# Mutational analysis of a nanobody designed against a SocA-like Panacea domain protein

The target is the antitoxin SocA-like Panacea domain-containing protein of *Ligilactobacillus salivarius*.

Target sequence: MMEKFELQSPMAVANFIIGVAKKEDKPVTNLKLQKVLFFLQGYCLSEYDTPLINGNFSKWRYGPVEEEVYGDFKYYGPAPIENKSIYFNKEKIEFYSEEVNLPNEFKKILQEVISKMLDVETWELVNLTHYHSSWKDYKEQVLAQIVIHYTNEEIAACFNDCRLKLGV

Starting nanobody, numbered sequentially: QVQLVESGGGLVRPGGSLRLSCAASGSTSGIDDMGWYRQAPGKQRELVARISSGGGTKYADSVKGRFTISRDNAKNAVYLQMNSLKPEDTAVYYCNADLKGEIGFHYWGQGTQVTVSS

Backbone model:
Amino acid sequence: MMEKFELQSPMAVANFIIGVAKKEDKPVTNLKLQKVLFFLQGYCLSEYDTPLINGNFSKWRYGPVEEEVYGDFKYYGPAPIENKSIYFNKEKIEFYSEEVNLPNEFKKILQEVISKMLDVETWELVNLTHYHSSWKDYKEQVLAQIVIHYTNEEIAACFNDCRLKLGV
Amino acid sequence: QVQLVESGGGLVRPGGSLRLSCAASGSTSGIDDMGWYRQAPGKQRELVARISSGGGTKYADSVKGRFTISRDNAKNAVYLQMNSLKPEDTAVYYCNADLKGEIGFHYWGQGTQVTVSS
């Protein structure tokens, strides 16, 4: 039985996903990163009844978006993300990146899950979220740019309904 | 609803310079980031440079120090100054713009050819 794990910042999990993508030579765009983040949250909610990511997912035109992560990588536009998000510590005069703080065994499980999700085409990931009621029932409000967040119940339900197509 | 038109491409010797321009027209009020991408024959389209409405920039490693992106928000125009050009810079260069608050949707120009040949 896996022990309880602590919530991780959205950027730490994003950097973890980018690291897996780079190691496995599976390029990830900001759009794809957002879908993998969302489904990874759903995986953890479904398998462990516990969220992984300390953040909210907004319902956007092309599905779920974690807005902090979106903002940090938006400068790539449609191009694959090459590097983790890096910050500057003014007091130590050095650069740093946010990293997950998770047991090594759990990191290995998440790496395998992420690897499977990265094999799914970006637009298939978008379609999976679009056809699920958690997005579809709000389509008019989303296209009107009304701010709506996914609930954890919605995230888990979308993941569970899609997990066979995600390969996990 | 937005049209992007590139200009300034052409044939240049190695070591030379070109300035690309891209003007946006149509329903331009929602434009956020703008940038330049390029595609050589048989290769995937790659980022060259991107600039936010606030002036923040991002460059591909292969062009840092040689290329400079700039922007005129009033004209909704973006520019690429390309110096010290190399044969590997030969490609069709495309202008790109995205919309505020949307991910995955981008406007593209038709492209302008840059050829660097001795």
């Amino acid at each position: 039985m896996m022990e309880k794990f602590e919530l991780q910042s959205p950027m730490a999990v994003a950097n973890f996903i980018i690291g897996v993508a780079k190691k496995e030579d599976k390029p990830v765009t900001n759009l794809k990163l957002q879908k993998v983040l969302f489904f990874l949250q759903g995986y953890c909610l479904s398998e462990y009844d516990t969220p992984l990511i300390n953040g909210n997912f907004s319902k956007w035109r092309y599905g779920p978006v974690e807005e902090e992560v979106y903002g940090d990588f938006k400068y790539y536009g449609p191009a694959p993300i090459e590097n983790k998000s890096i910050y500057f510590n003014k007091e130590k005069i050095e650069f740093y990146s946010e990293e997950v703080n998770l047991p090594n065994e759990f990191k290995k499980i998440l790496q395998e899950v992420i690897s499977k999700m990265l094999d799914v085409e970006t637009w298939e990931l978008v379609n999976l979220t679009h056809y699920h009621s958690s997005w579809k029932d709000y389509k008019e409000q989303v296209l009107a740019q009304i701010v709506i967040h996914y609930t954890n119940e919605e995230i888990a339900a979308c993941f569970n309904d899609c997990r066979l197509k995600l390969g996990v | 609803q937005v049209q992007l038109v590139e200009s300034g491409g052409g044939l240049v010797r190695p070591g030379g310079s070109l300035r690309l321009s891209c003007a946006a027209s149509g329903s331009t009020s929602g434009i956020d980031d703008m940038g330049w991408y390029r595609q050589a024959p048989g290769k995937q389209r790659e980022l060259v440079a991107r600039i936010s409405s606030g002036g923040g920039t991002k460059y591909a490693d292969s062009v840092k120090g040689r290329f400079t992106i700039s922007r005129d928000n009033a004209k909704n125009a973006v520019y690429l100054q390309m110096n010290s050009l190399k044969p590997e810079d030969t490609a069709v260069y495309y202008c790109n713009a995205d919309l505020k608050g949307e991910i995955g949707f981008h406007y593209w120009g038709q492209g302008t050819q840059v050829t660097v040949s001795s």

All structures and binding outcomes are computational predictions, untested by experiment.

## Trial 1: I103L

Ile103, in CDR3, has no assignable contacts because the starting design, the initial reference, cannot be reliably placed on the target. With leucine, predicted binding is greatly improved, and the variant becomes the reference. Leu103 rests against target Asn30, Leu31, Gln34, Trp60 and Tyr70. Moving the side-chain branch away from the backbone probably suits this partly aromatic pocket.

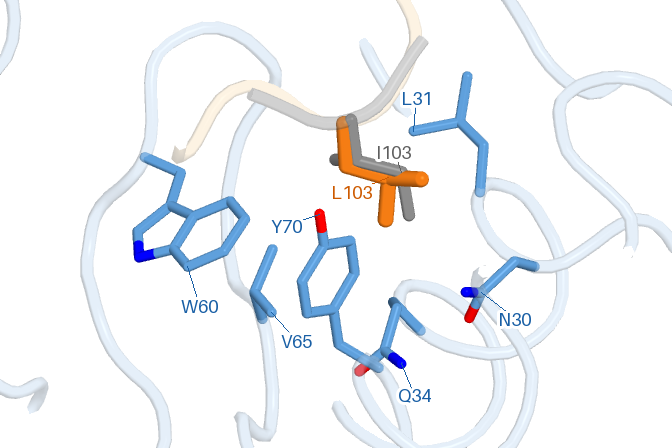
I103L beside target Asn30, Leu31, Gln34, Trp60 and Tyr70, with the old side chain gray, the new one orange and target residues blue. These views use one predicted model apiece and draw its polar contacts as dashes; the description keeps to bonds found in a majority of the models.

## Trial 2: K58F/G101Y/F105K

Lys58 in CDR2 lies against target Tyr75 and Tyr76; in CDR3, Gly101 grazes target Trp60 and Phe105 contacts Tyr62. The variant outperforms the reference in silico, and all three mutations are kept. Phe58 and Lys105 retain their predecessors' partners, while Tyr101 reaches target Trp60, Gln145 and Val147 and forms a backbone-to-backbone hydrogen bond with Arg61. The added ring plausibly helps, although this trial cannot apportion credit.

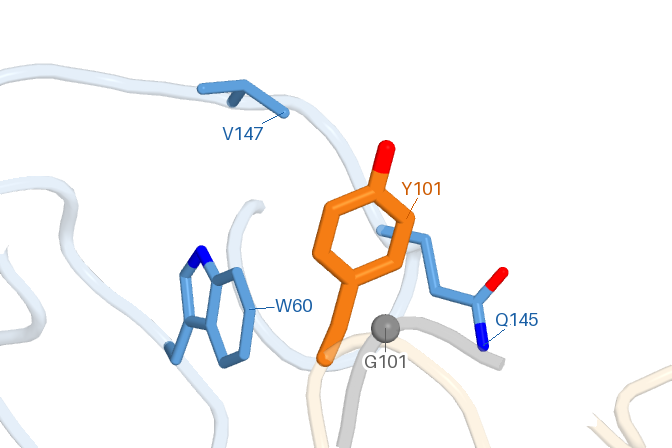
G101Y with target Trp60, Gln145 and Val147.

## Trial 3: G104S

Gly104 in CDR3 lightly brushes target Leu31, Tyr62 and Trp123. Serine is predicted to be strongly deleterious and is discarded. No reliable binding mode remains, suggesting that the loop needs either glycine's small size or its backbone freedom.

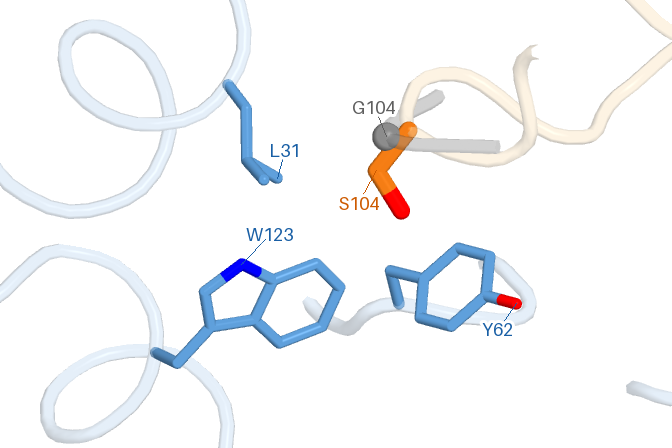
G104S with target Leu31, Tyr62 and Trp123.

## Trial 4: Y101D

The reference's Tyr101 spans target Trp60, Gln145 and Val147 and bonds to the Arg61 backbone. The aspartate variant ranks lower, so tyrosine stays. Asp101 keeps only Trp60, and a new salt bridge between binder Asp98 and target Lys74 apparently cannot compensate. A short, charged side chain seems a poor replacement for a broad ring.

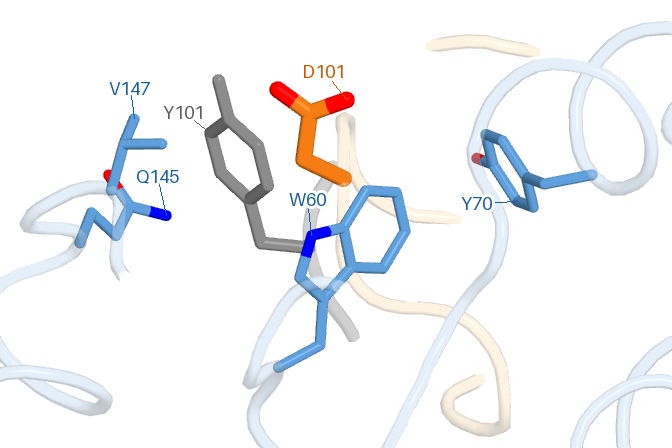
Y101D with target Trp60, Tyr70, Gln145 and Val147.

## Trial 5: H106D

His106 in CDR3 sits against target Gly77 and Pro78. Aspartate reduces predicted binding and is not adopted. It touches only Pro78, probably because a small carboxylate covers this uncharged loop less well than a ring.

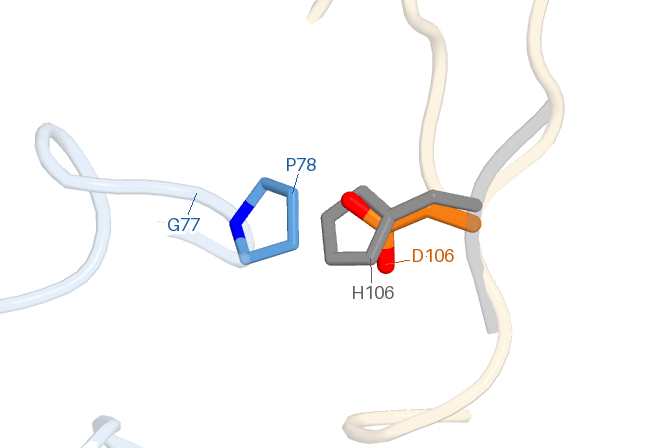
H106D with target Gly77 and Pro78.

## Trial 6: H106Y

The same histidine, contacting target Gly77 and Pro78, is now exchanged for tyrosine. This variant is predicted to bind more tightly and becomes the reference. Tyr106 preserves both contacts and adds a hydrogen bond to the Gly77 backbone. Together with the aspartate result, this suggests a preference for a ring that can also make a polar contact.

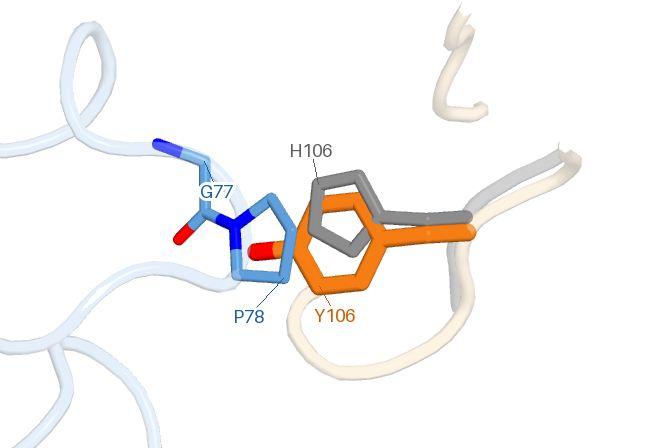
H106Y with target Gly77 and Pro78.

## Trial 7: F58Y

In the current reference, Phe58 leans on target Tyr75. Predicted binding is essentially unchanged with tyrosine, and phenylalanine is retained. Tyr58 makes the same contact, so its hydroxyl appears to add little.

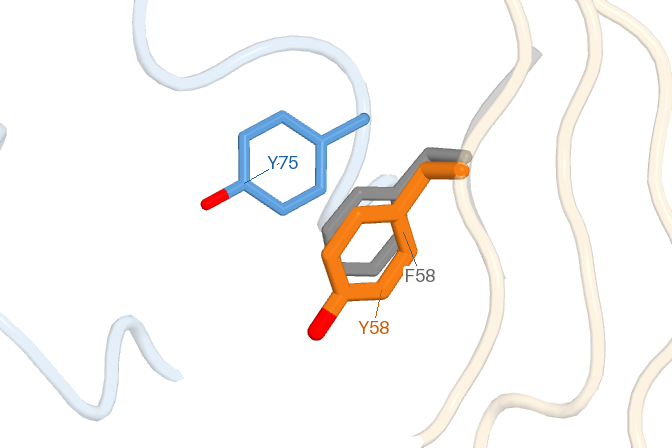
F58Y with target Tyr75.

## Trial 8: D33E/R50Q/Y101L/E102W

Asp33 in CDR1 forms a salt bridge with target Lys74, and Arg50 in CDR2 contacts target Tyr75 and Gly77. In CDR3, Tyr101 covers the target's Trp60 patch and Glu102 adjoins Arg61 and Tyr62. The combination ranks far lower and is rejected. The nanobody can no longer be placed with confidence; disturbing several contact sites together may be responsible, but no single mutation can be blamed.

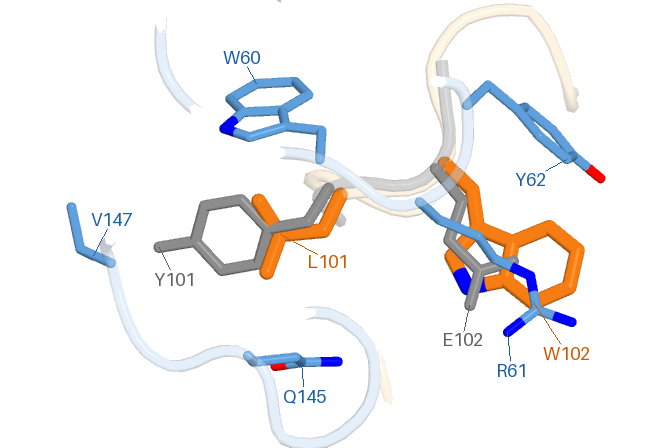
Y101L and E102W with target Trp60, Arg61, Tyr62, Gln145 and Val147.

## Trial 9: E102T/L103T/Y106N

Within CDR3, Glu102 contacts target Arg61 and Tyr62, Leu103 fills the pocket by Trp60 and Tyr70, and Tyr106 bonds to Gly77. Predicted binding is sharply reduced, leaving the reference in place. No dependable complex emerges, perhaps because the smaller, polar replacements give up too much nonpolar surface. Threonine also restores the branching near the backbone that Ile103 had.

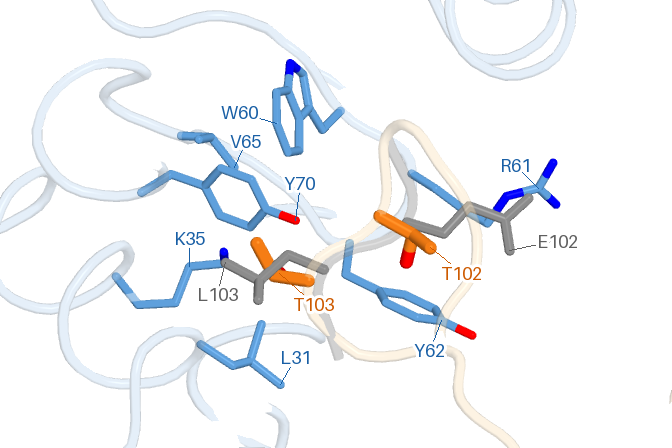
L103T and E102T with target Leu31, Trp60, Arg61, Tyr62 and Tyr70.

## Trial 10: D32G/D98G/E102S

Asp32 in CDR1 pairs with target Lys74, Asp98 in CDR3 has no persistent partner, and Glu102 meets target Arg61 and Tyr62. The variant underperforms badly in silico and is dropped. Ser102 keeps those contacts, but neither glycine engages the target, and binder Asp33 also loses its salt bridge. Leaving Lys74 without these acidic partners is the likeliest explanation.

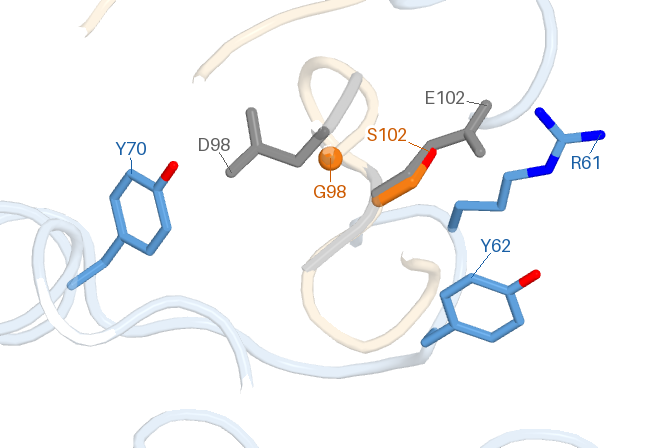
E102S and D98G with target Arg61, Tyr62 and Tyr70.

## Trial 11: S53R/D98G/Y101G/K105P

Neither Ser53 in CDR2 nor Asp98 steadily touches the target, whereas Tyr101 covers target Trp60, Gln145 and Val147, and Lys105 contacts Tyr62. The variant is predicted to bind more weakly and is set aside. Arg53 and Gly98 find no partner, and Gly101 and Pro105 make only glancing contact. Binder Glu102 disengages and Tyr106 loses its hydrogen bond. This loosening of CDR3 seemingly outweighs new contacts from binder Tyr37 to target Ala79, and from Leu47 and Phe58 to target Tyr76.

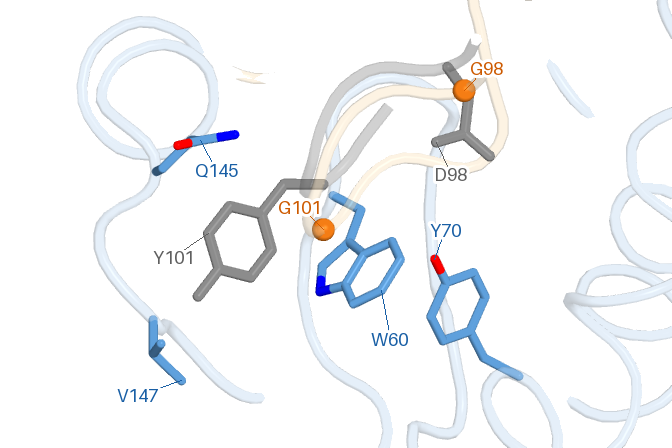
Y101G and D98G with target Trp60, Tyr70, Gln145 and Val147.

## Trial 12: D32E/L103F/Y106R

Binder Asp32 pairs with target Lys74, Leu103 occupies its pocket, and Tyr106 lies over target Gly77 and Pro78. This set ranks much lower, and the reference stands. The model yields no trustworthy placement. A rigid phenyl ring may fit the pocket poorly, though the loss of the ring at position 106 could also contribute.

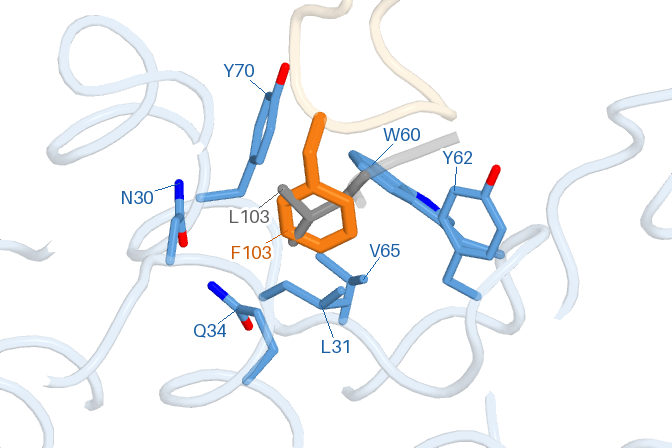
L103F with target Asn30, Leu31, Gln34, Trp60 and Tyr70.

## Trial 13: D32E/Y101L/L103Y

Here the mutations affect Asp32, a partner of target Lys74, and Tyr101 and Leu103, which both contact target Trp60. Together they are predicted to be highly deleterious and are not retained. Glu32 preserves the salt bridge, while Tyr103 contacts target Trp60 and Tyr70 and hydrogen-bonds to Asn30 and the Leu31 backbone. However, Leu101 touches only target Gln145, and binder Glu102 leaves Tyr62, although Leu47 gains Tyr76. The new hydrogen bonds probably cannot offset poorer CDR3 packing.

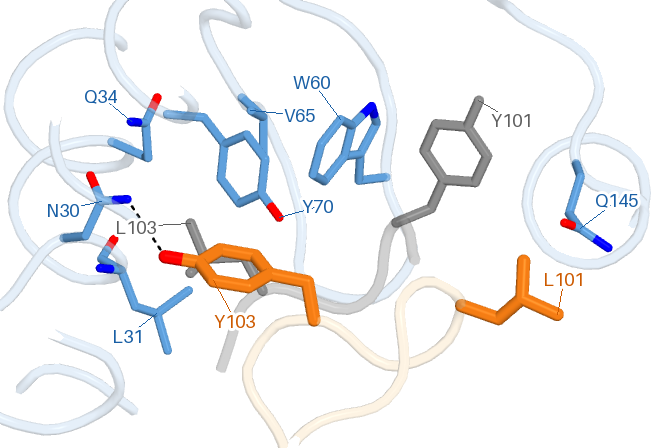
L103Y and Y101L with target Asn30, Leu31, Trp60, Tyr70 and Gln145.

## Trial 14: F58Y/Y101A/E102Y

Binder Phe58 contacts target Tyr75, Tyr101 spans Trp60, Gln145 and Val147, and Glu102 adjoins Arg61 and Tyr62. The variant underperforms in silico, so the reference is kept. Tyr58 and Tyr102 maintain their contacts, but Ala101 reaches only Trp60 and lacks the backbone bond. Since F58Y alone is predicted to be neutral, truncation at 101 is the leading suspect.

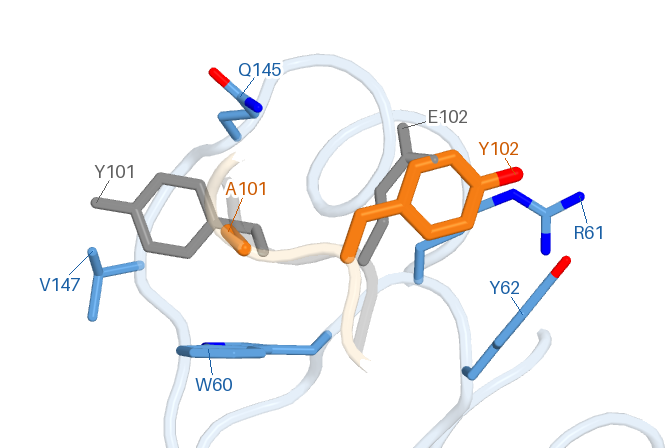
Y101A and E102Y with target Trp60, Arg61, Tyr62, Gln145 and Val147.

## Trial 15: I31L/D32E/R50T/D98G

Binder Ile31, in CDR1, and Asp98 lack lasting contacts; Asp32 pairs with target Lys74, and Arg50 lies against target Tyr75 and Gly77. The combination is predicted to be beneficial, and all four mutations are adopted. Binder Leu31 and Gly98 remain unengaged, while Thr50 hydrogen-bonds to the target's Tyr75 backbone. Glu32 and Asp33 now press against Lys74 as well as pairing with it, and framework Leu47 meets target Tyr76. A closer fit along this stretch may explain the gain, though no mutation is isolated.

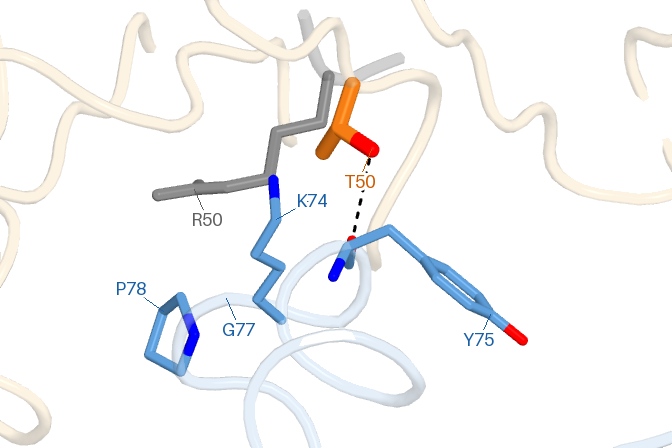
R50T with target Lys74, Tyr75, Gly77 and Pro78.

## The final design

The trial 15 variant is the best overall, ranking far above the start with a confidently predicted interface.

Final sequence: QVQLVESGGGLVRPGGSLRLSCAASGSTSGLEDMGWYRQAPGKQRELVATISSGGGTFYADSVKGRFTISRDNAKNAVYLQMNSLKPEDTAVYYCNAGLKYELGKYYWGQGTQVTVSS

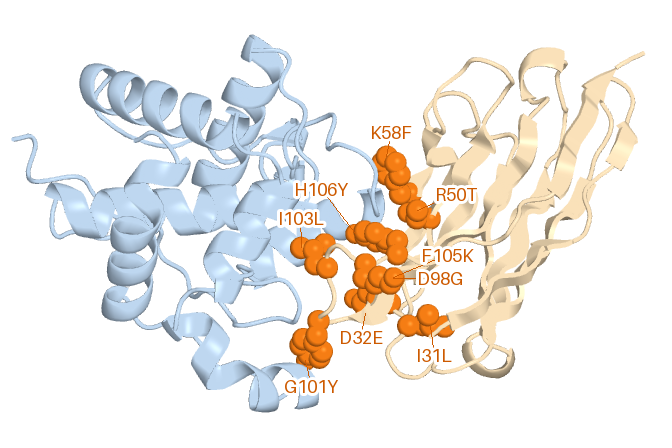
The final complex, with the target pale blue, the binder pale orange and side chains that differ from the start as orange spheres.

## What the target asks of a binder

In CDR3, the predictions favor tyrosine at 101 against target Trp60, Gln145 and Val147, leucine at 103 in the pocket beside Trp60 and Tyr70, and glycine at 104. They also favor tyrosine at 106, over target Gly77 and Pro78. Binder Glu102 and Lys105 contact target Arg61 and Tyr62 respectively, but their individual value is unresolved.

Elsewhere, the predictions favor acidic residues at 32 and 33 around target Lys74, and accept phenylalanine or tyrosine at 58 against Tyr75. Thr50 bonds to the Tyr75 backbone, while binder Tyr37, Leu47, Asn96 and Trp108 line the target's Tyr76–Pro78 segment.

The predictions disfavor isoleucine at 103, serine at 104, and aspartate at 101 or 106. With less certainty, because these changes occur only in combinations, they also argue against other nonaromatic residues at 101, threonine or aromatic rings at 103, and removing the charge at 32.